# Fitting a nanobody to a Fido domain

A tyrosine near the end of a helix sat in the middle of this site, with aliphatic side chains to one side and a glycine-containing loop to the other. The target was a Fido domain-containing protein from Pseudonocardiaceae, and the binder was a nanobody. All structures and outcomes here were computed, and none was measured at the bench.

Target sequence: MADWRYLTSAELIELSRPHGAGPVIKPEGLESAVAAPARTFGGDELYPDVADKAAALAYGVVKVHHPFMDGNKRTAAIGMLTFCYVNGFVPMITQSELVALIVLAARGDADQAAMAGFVRDRLS

Starting nanobody: QVQLQESGGGLVQPGGSLRLSCAASGDISSALMLGWYRQSPGKQRELVATINLYDETRHVYSVKGRFTISRENAKNAWYLQMNSLKPEDTGVYYCHAVLDPFDSSWGQGTQVTVSS

Predicted structure:
């Protein structure tokens, strides 16, 4: 089994607070979003690399569950970047690129796979 | 944004050791990731080692068992202990700190040369 570092709900809340996110209004949705990167199907990881996992987290926050009263887009961005960093990968993504990607995802104009591909192409 | 300064580079013979230090101008205790990168002439900057907020370390395969990253929060510093140095380890070594997901800092670099 890979030794991945996964973010908890508490960690994501704390990371997001300085950026104006909160409060949590759907705690079960937040738990589902932070659990998504570790999800398996038939014994295999559904999201096997860091890019797939980071995208699963971000998409879960901004599109699927929307667990914060305010700041879901910012939290999705924070979660995506932080997941990469704590797992030893440096995402070479400008803030403007990331905002554009998250906005597209929130609108339904970029799917989770597109987000993963974007991240994967920019890992150092 | 914090300022970072590397030290400890120099000329060393193959099989020798060096310890690189990175000093930060501010608190690093909550940094998401602290790292060391290196750049050989004509090549892209490459990851060497990281240590995260939880003191979990990651080293690239080519340095595993020879290099060790560590941190000292009280001194706002982290280190790269480099043992059993090889000529292919030659390059400019950069420290890197991510204090916020949207903000990272790089040092100016310190030269490491492994040559007889």
């Amino acid at each position: 089994m890979a030794d991945w570092r996964y973010l908890t709900s508490a960690e994501l809340i704390e990371l997001s607070r300085p950026h104006g996110a909160g409060p949590v209004i759907k705690p079960e949705g937040l738990e589902s979003a932070v659990a998504a990167p570790a999800r398996t199907f038939g014994g295999d990881e559904l999201y096997p690399d860091v890019a797939d996992k980071a995208a699963a987290l971000a998409y879960g926050v901004v599109k699927v569950h929307h667990p914060f009263m305010d700041g879901n887009k910012r939290t999705a961005a924070i979660g995506m970047l932080t997941f990469c960093y704590v797992n030893g990968f440096v995402p070479m993504i400008t803030q403007s690129e990331l905002v554009a990607l998250i906005v597209l995802a929130a609108r339904g104009d970029a799917d989770q796979a597109a987000m993963a591909g974007f991240v994967r192409d920019r890992l150092s | 944004q914090v300022q970072l300064q590397e030290s400890g580079g120099g000329l060393v013979q193959p099989g020798g050791s060096l310890r690189l230090s990175c000093a930060a101008s501010g608190d690093i205790s909550s940094a998401l990731m602290l790292g060391w990168y290196r750049q050989s002439p004509g090549k892209q900057r490459e990851l060497v080692a990281t240590i995260n907020l939880y003191d979990e370390t990651r080293h690239v395969y080519s340095v595993k068992g020879r290099f060790t990253i560590s941190r000292e929060n009280a001194k706002n510093a982290w280190y790269l202990q480099m043992n059993s140095l090889k000529p292919e380890d030659t390059g400019v070594y950069y420290c890197h700190a991510v204090l916020d997901p949207f903000d990272s800092s790089w040092g100016q670099g310190t030269q490491v040369t492994v040559s007889s």

Numbering runs sequentially along each chain and follows no antibody scheme. At the start, the binder's M33 and V98 rested against that tyrosine, target Y85. CDR3 residues P101 and F102 covered target I78 and L81, while CDR2 residues N52 and R58 hydrogen-bonded to the backbone of target V86 and N87. Each candidate was built on the best design so far, the baseline, and compared with it.

## 1. V98->M

Following V98->M, predicted binding was sharply reduced. This CDR3 valine had packed against target Y85, and with methionine no reliable pose emerged. Both are hydrophobic, so the likely trouble was shape, with a long, flexible chain replacing a compact one. The starting design remained the baseline.

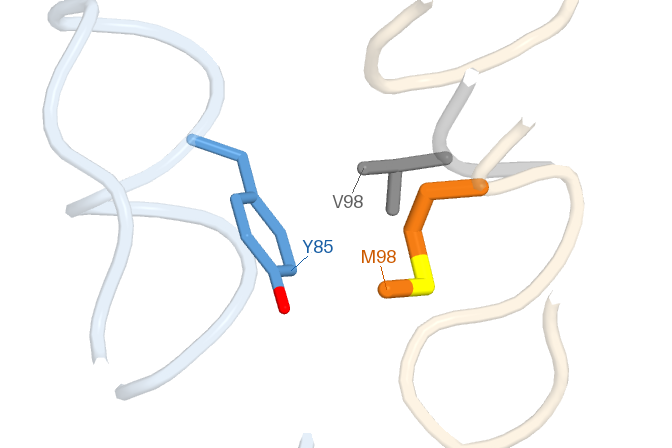
V98->M beside target Y85, with the old side chain in gray, the new one in orange and target residues in blue. These views use one predicted model apiece and draw its polar contacts as dashes; the description keeps to bonds found in a majority of the models.

## 2. L99->V/P101->V

Swapped into the baseline, L99->V/P101->V boosted predicted binding. CDR3 position 99 made no lasting contact with either side chain. V101 kept proline's contacts with target I78 and L81 and added Y85. The binder's L32 also reached target Y85 and its Y54 reached V86, although F102 lost target A77. Valine plausibly suited this nonpolar helix face, but either change could have helped by reshaping the loop. Both were carried forward.

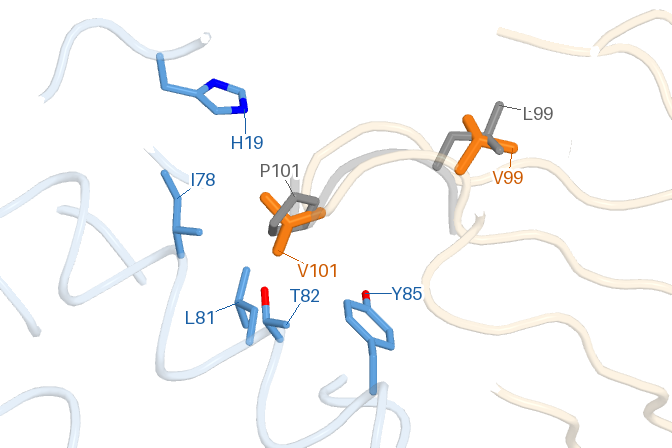
L99->V/P101->V with target H19, I78, L81, T82 and Y85.

## 3. N52->R/L53->I

The CDR2 pair N52->R/L53->I gave a large predicted impairment. Locally little changed: R52 retained the hydrogen bond to the backbone of target V86, and I53 only grazed target L15 and V86. The losses came in CDR1, where L32 left target T82 and Y85, and M33 left V90. The bulkier arginine may have disturbed the neighboring loop, though the two changes were not separated. Neither was kept.

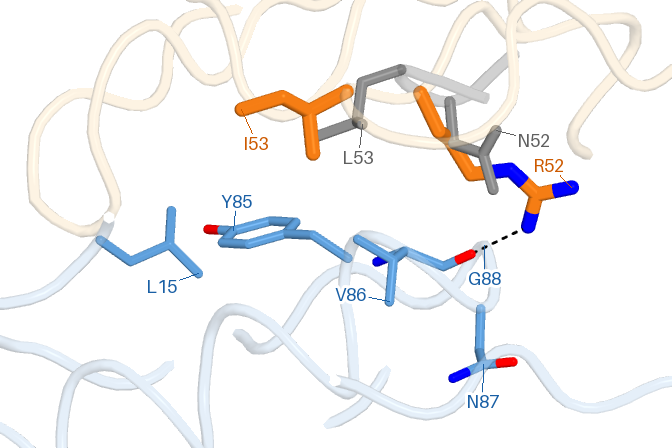
N52->R/L53->I with target L15, Y85, V86, N87 and G88.

## 4. E56->I/D100->S

With E56->I/D100->S, predicted binding was enhanced, and this became the baseline. In CDR2, E56 gave up a salt bridge with target R5, and isoleucine merely brushed target V86, N87 and G88. In CDR3, the hydrogen bond from D100 to target H19 disappeared, as did Y54's bond to target E11.

In exchange, the binder's N52 and R58 gained hydrogen bonds to the backbone of target Y85 and S124, respectively. Exposed polar pairs often contribute little because water competes for them, and releasing these may have let CDR2 settle closer to the target's main chain.

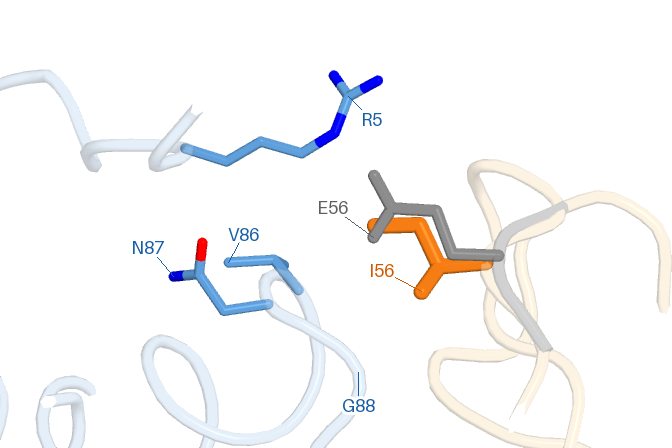
E56->I with target R5, V86, N87 and G88, the old binder laid onto the new pose.

## 5. R58->N/F102->M

R58->N/F102->M, when placed in the baseline, shifted predicted binding strongly for the worse and was discarded. R58 had lain along target G88 and F89 and bonded to the S124 backbone, while F102 had covered target H19 and I78. The candidate had no dependable pose. Losing arginine's reach, the flat aromatic ring, or both could account for that.

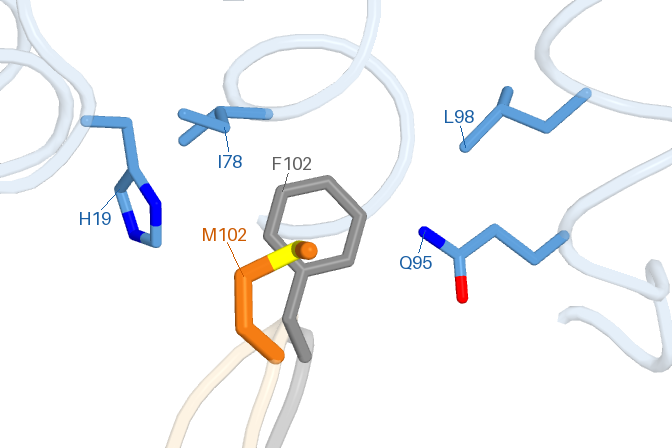
F102->M with target H19, I78, Q95 and L98, the variant laid onto the earlier design's pose.

## 6. L32->W/V101->M

Swapped into the baseline, L32->W/V101->M severely impaired predicted binding. L32 in CDR1 had packed on target Y85, and V101 on target L81 and T82. Both replacements were larger, and the complex could no longer be modelled with confidence. Crowding against the helix was a reasonable suspicion, and the baseline stood.

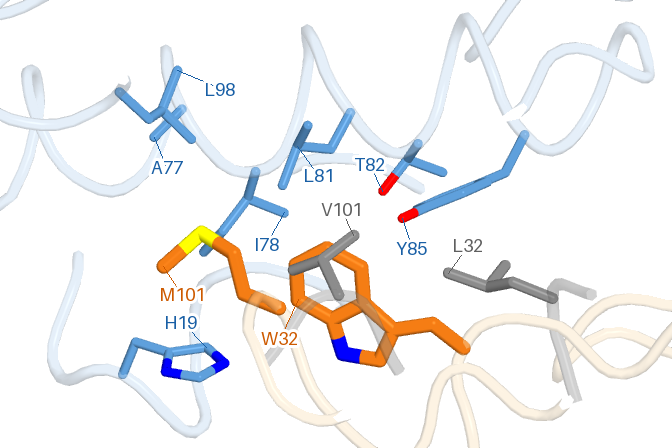
L32->W/V101->M against the target surface around I78, L81, T82 and Y85.

## 7. V101->D/F102->R

For V101->D/F102->R, the prediction was a major impairment. These CDR3 residues had together covered target H19, I78, L81 and T82, and their charged replacements yielded no convincing pose. Burying charges against a largely nonpolar patch means shedding water with little in return, which probably explained the result. The pair was dropped.

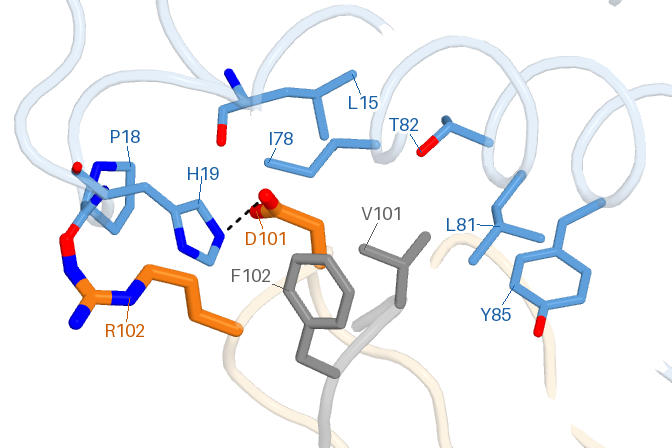
V101->D/F102->R near target H19, I78, L81, T82 and Y85.

## 8. M33->A

Following M33->A, predicted binding improved. This CDR1 methionine had packed on target Y85, G88 and V90, whereas alanine made only glancing contact with Y85 and V90. Around it, however, the binder's framework Y37 and CDR3 H96 gained target M92, and N52 gained G88, although R58 lost its bond to S124. Methionine had apparently acted as a spacer, holding its neighbors off the target loop. A33 joined the baseline.

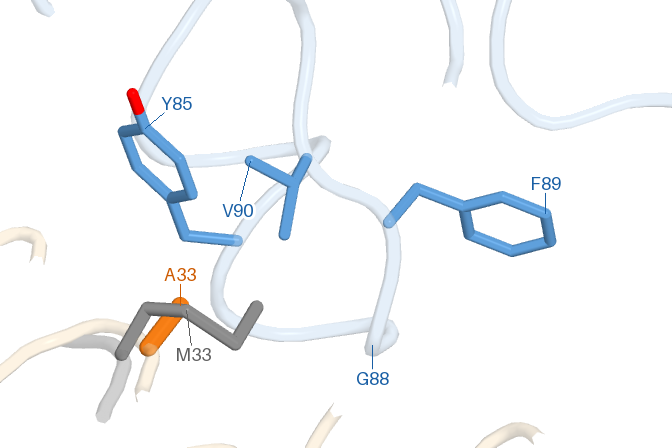
M33->A with target Y85, G88, F89 and V90.

## 9. A33->R/V101->T

A33->R/V101->T diminished predicted binding greatly and was not retained. No trustworthy pose was found. Arginine put a long, charged chain where alanine had just skimmed target Y85 and V90. Threonine kept valine's shape but brought a hydroxyl to the position facing target I78 and L81. Either mismatch might have been enough.

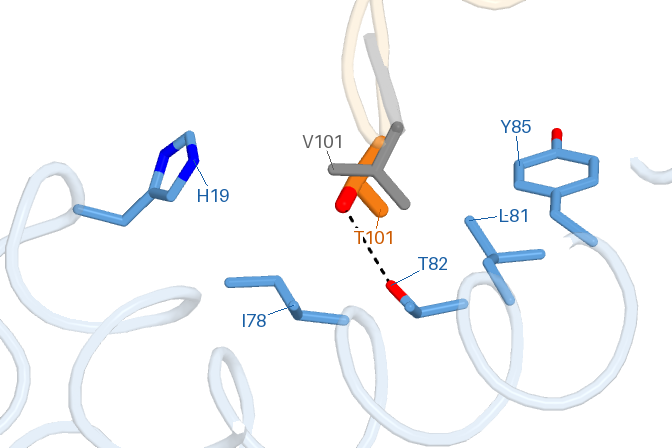
V101->T with target H19, I78, L81, T82 and Y85.

## 10. F102->Q

F102->Q, when placed in the baseline, moved predicted binding steeply downward. Phenylalanine had packed on target H19, I78 and L81, while glutamine made only faint contact with H19 and Q95. A new contact between the binder's A33 and target Y85 did not compensate. This single change suggested that the patch needed broad nonpolar cover, so F102 stayed.

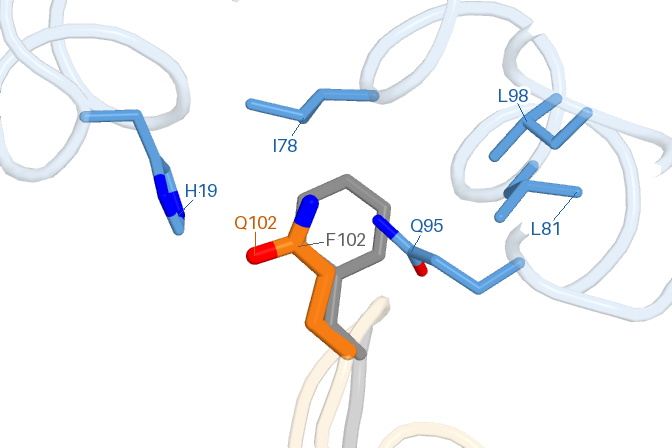
F102->Q with target H19, I78, L81, Q95 and L98.

## 11. I56->E

Swapped into the baseline, the reversion I56->E markedly weakened predicted binding. Isoleucine had only lightly touched target R5, V86 and G88. Glutamate restored the salt bridge with R5, but the pose shifted, and the binder's L32, Y37 and L47 lost target Y85, M92 and S124, respectively. The ion pair seemed to draw the nanobody out of a better seat. Isoleucine was kept, and the result hinted that position 56 had contributed to candidate 4's gain.

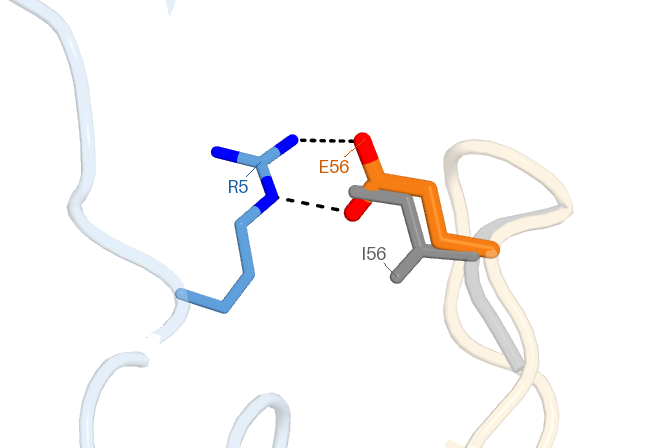
I56->E with target R5, the old binder laid onto the new pose.

## 12. Y54->W/H96->Y

Y54->W/H96->Y brought a large predicted loss of binding. In CDR2, W54 kept target V86 but lost R5. In CDR3, Y96 packed on target V90 in place of M92. The binder's L47 and T50 also lost target S124 and V90, and N52 lost its bond to the Y85 backbone. One or both larger rings may have propped the surfaces apart, and neither was adopted.

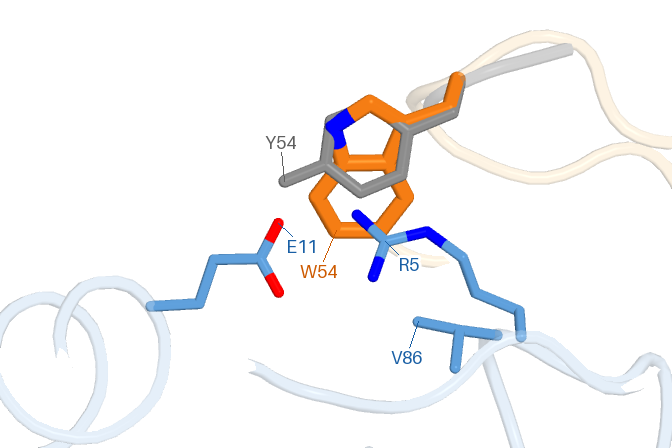
Y54->W with target R5, E11 and V86, the old binder laid onto the new pose.

## 13. R58->Y/V98->T

Following R58->Y/V98->T, predicted binding fell far below the baseline, which was retained. R58 had packed along target G88 and F89, and V98 against Y85. With no credible pose, there were no new contacts to inspect. A rigid ring might follow the target loop less well than arginine, and threonine made a nonpolar contact more polar, but their effects could not be separated.

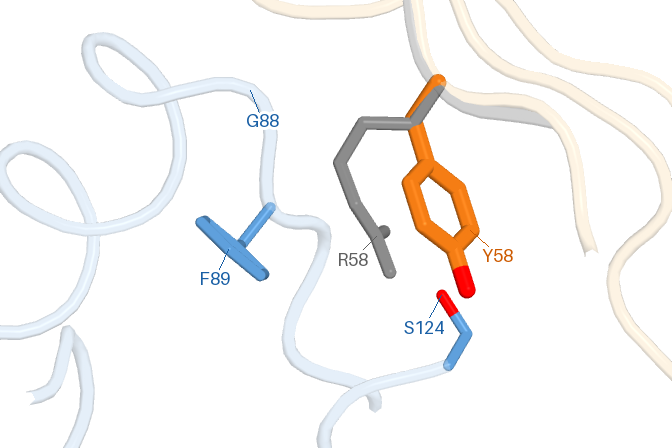
R58->Y with target G88, F89 and S124, the variant laid onto the earlier design's pose.

## 14. N52->D/R58->S

N52->D/R58->S cut predicted binding substantially and was set aside. N52 had hydrogen-bonded to the backbone of target Y85 and V86. Aspartate, which cannot donate to backbone carbonyls, formed a salt bridge with target R5 instead. S58 left target G88 and F89 and scarcely reached D3. The pose shifted, with the same losses at binder L32, Y37 and L47 as in candidate 11. Once again, pairing with R5 accompanied a poorer fit.

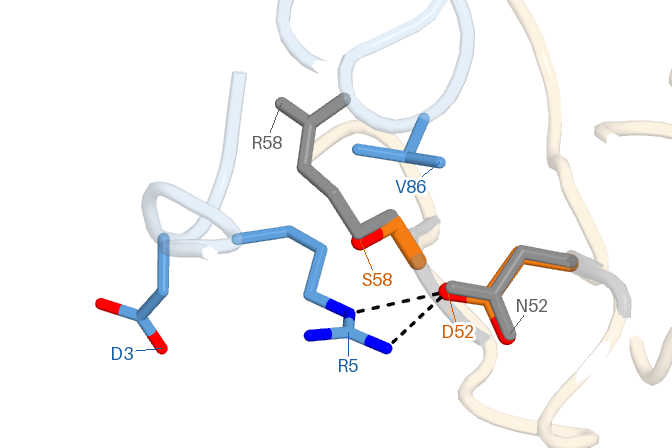
N52->D/R58->S with target D3, R5 and V86, the old binder laid onto the new pose.

## 15. T57->K/S100->D

T57->K/S100->D, when placed in the baseline, left predicted binding about where it was. Neither CDR2 position 57 nor CDR3 position 100 held a steady contact before or after, and D100 did not recover its earlier bond to target H19. Both positions probably faced solvent, where charge is easily tolerated. The baseline was unchanged.

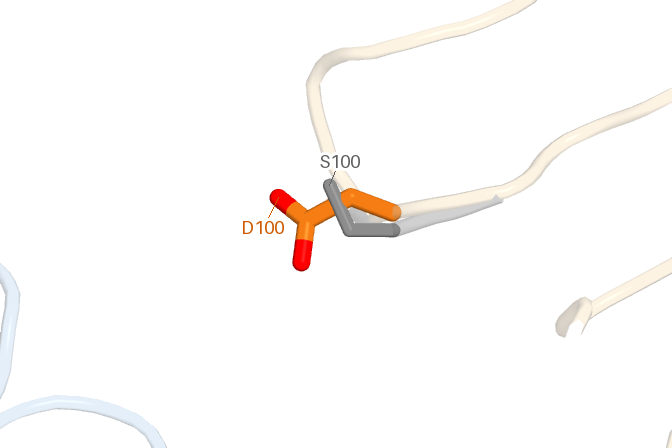
S100->D, with no target residue close enough to be drawn.

## 16. L32->Y/I56->N

Swapped into the baseline, L32->Y/I56->N heavily impaired predicted binding. Y32 still packed on target Y85, and N56 just grazed V86. In CDR3, V101 gained a backbone hydrogen bond to target Y85, and F102 reached target L98. CDR2 loosened, however, as T50, N52 and L53 lost packing on target V90, G88 and V86, respectively. The binder may have tipped toward CDR3 at CDR2's expense, and the pair was rejected.

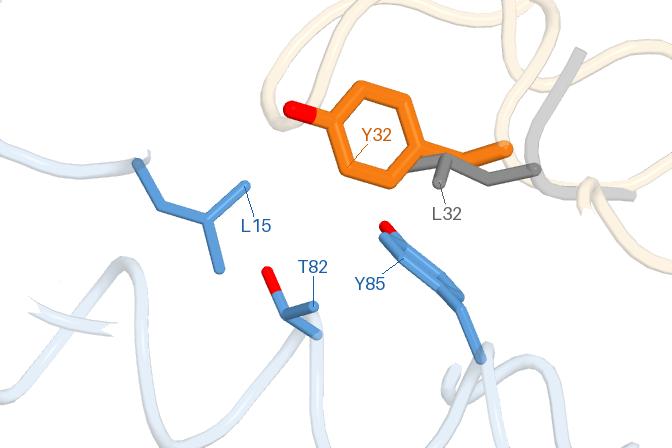
L32->Y with target L15, T82 and Y85.

## What this target wants

The best design was candidate 8, carrying M33->A/E56->I/L99->V/D100->S/P101->V. Its interface was modelled with confidence, and its predicted binding was far better than that of the start.

Final nanobody: QVQLQESGGGLVQPGGSLRLSCAASGDISSALALGWYRQSPGKQRELVATINLYDITRHVYSVKGRFTISRENAKNAWYLQMNSLKPEDTGVYYCHAVVSVFDSSWGQGTQVTVSS

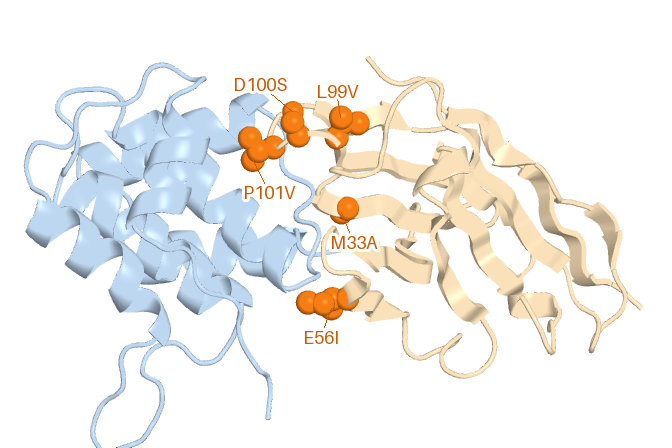
The whole final complex, with the target in pale blue, the binder in pale orange and the side chains that differ from the start as orange spheres.

The predictions favored close-fitting nonpolar cover for the target's helical face: binder L32 and V98 against Y85, V101 against I78 and L81, and the ring of F102 across H19, I78 and L81. They favored a small residue at binder position 33, which apparently let Y37 and H96 reach target M92, with framework L47 on S124 and W106 on M92 completing that side.

In CDR2, the preferred arrangement had the neutral amide of N52 bonding to the backbone of target Y85 and V86, Y54 against R5 and V86, R58 along G88 and F89, and isoleucine over glutamate at 56. Binder positions 57 and 100 appeared tolerant.

The models argued against extra bulk around target Y85, polar side chains over I78 and L81, and acidic residues that pair with R5 at the cost of the pose. The firmest evidence came from the single changes at binder positions 33, 56, 98 and 102, while the other preferences were inferred from paired changes and modelled contacts.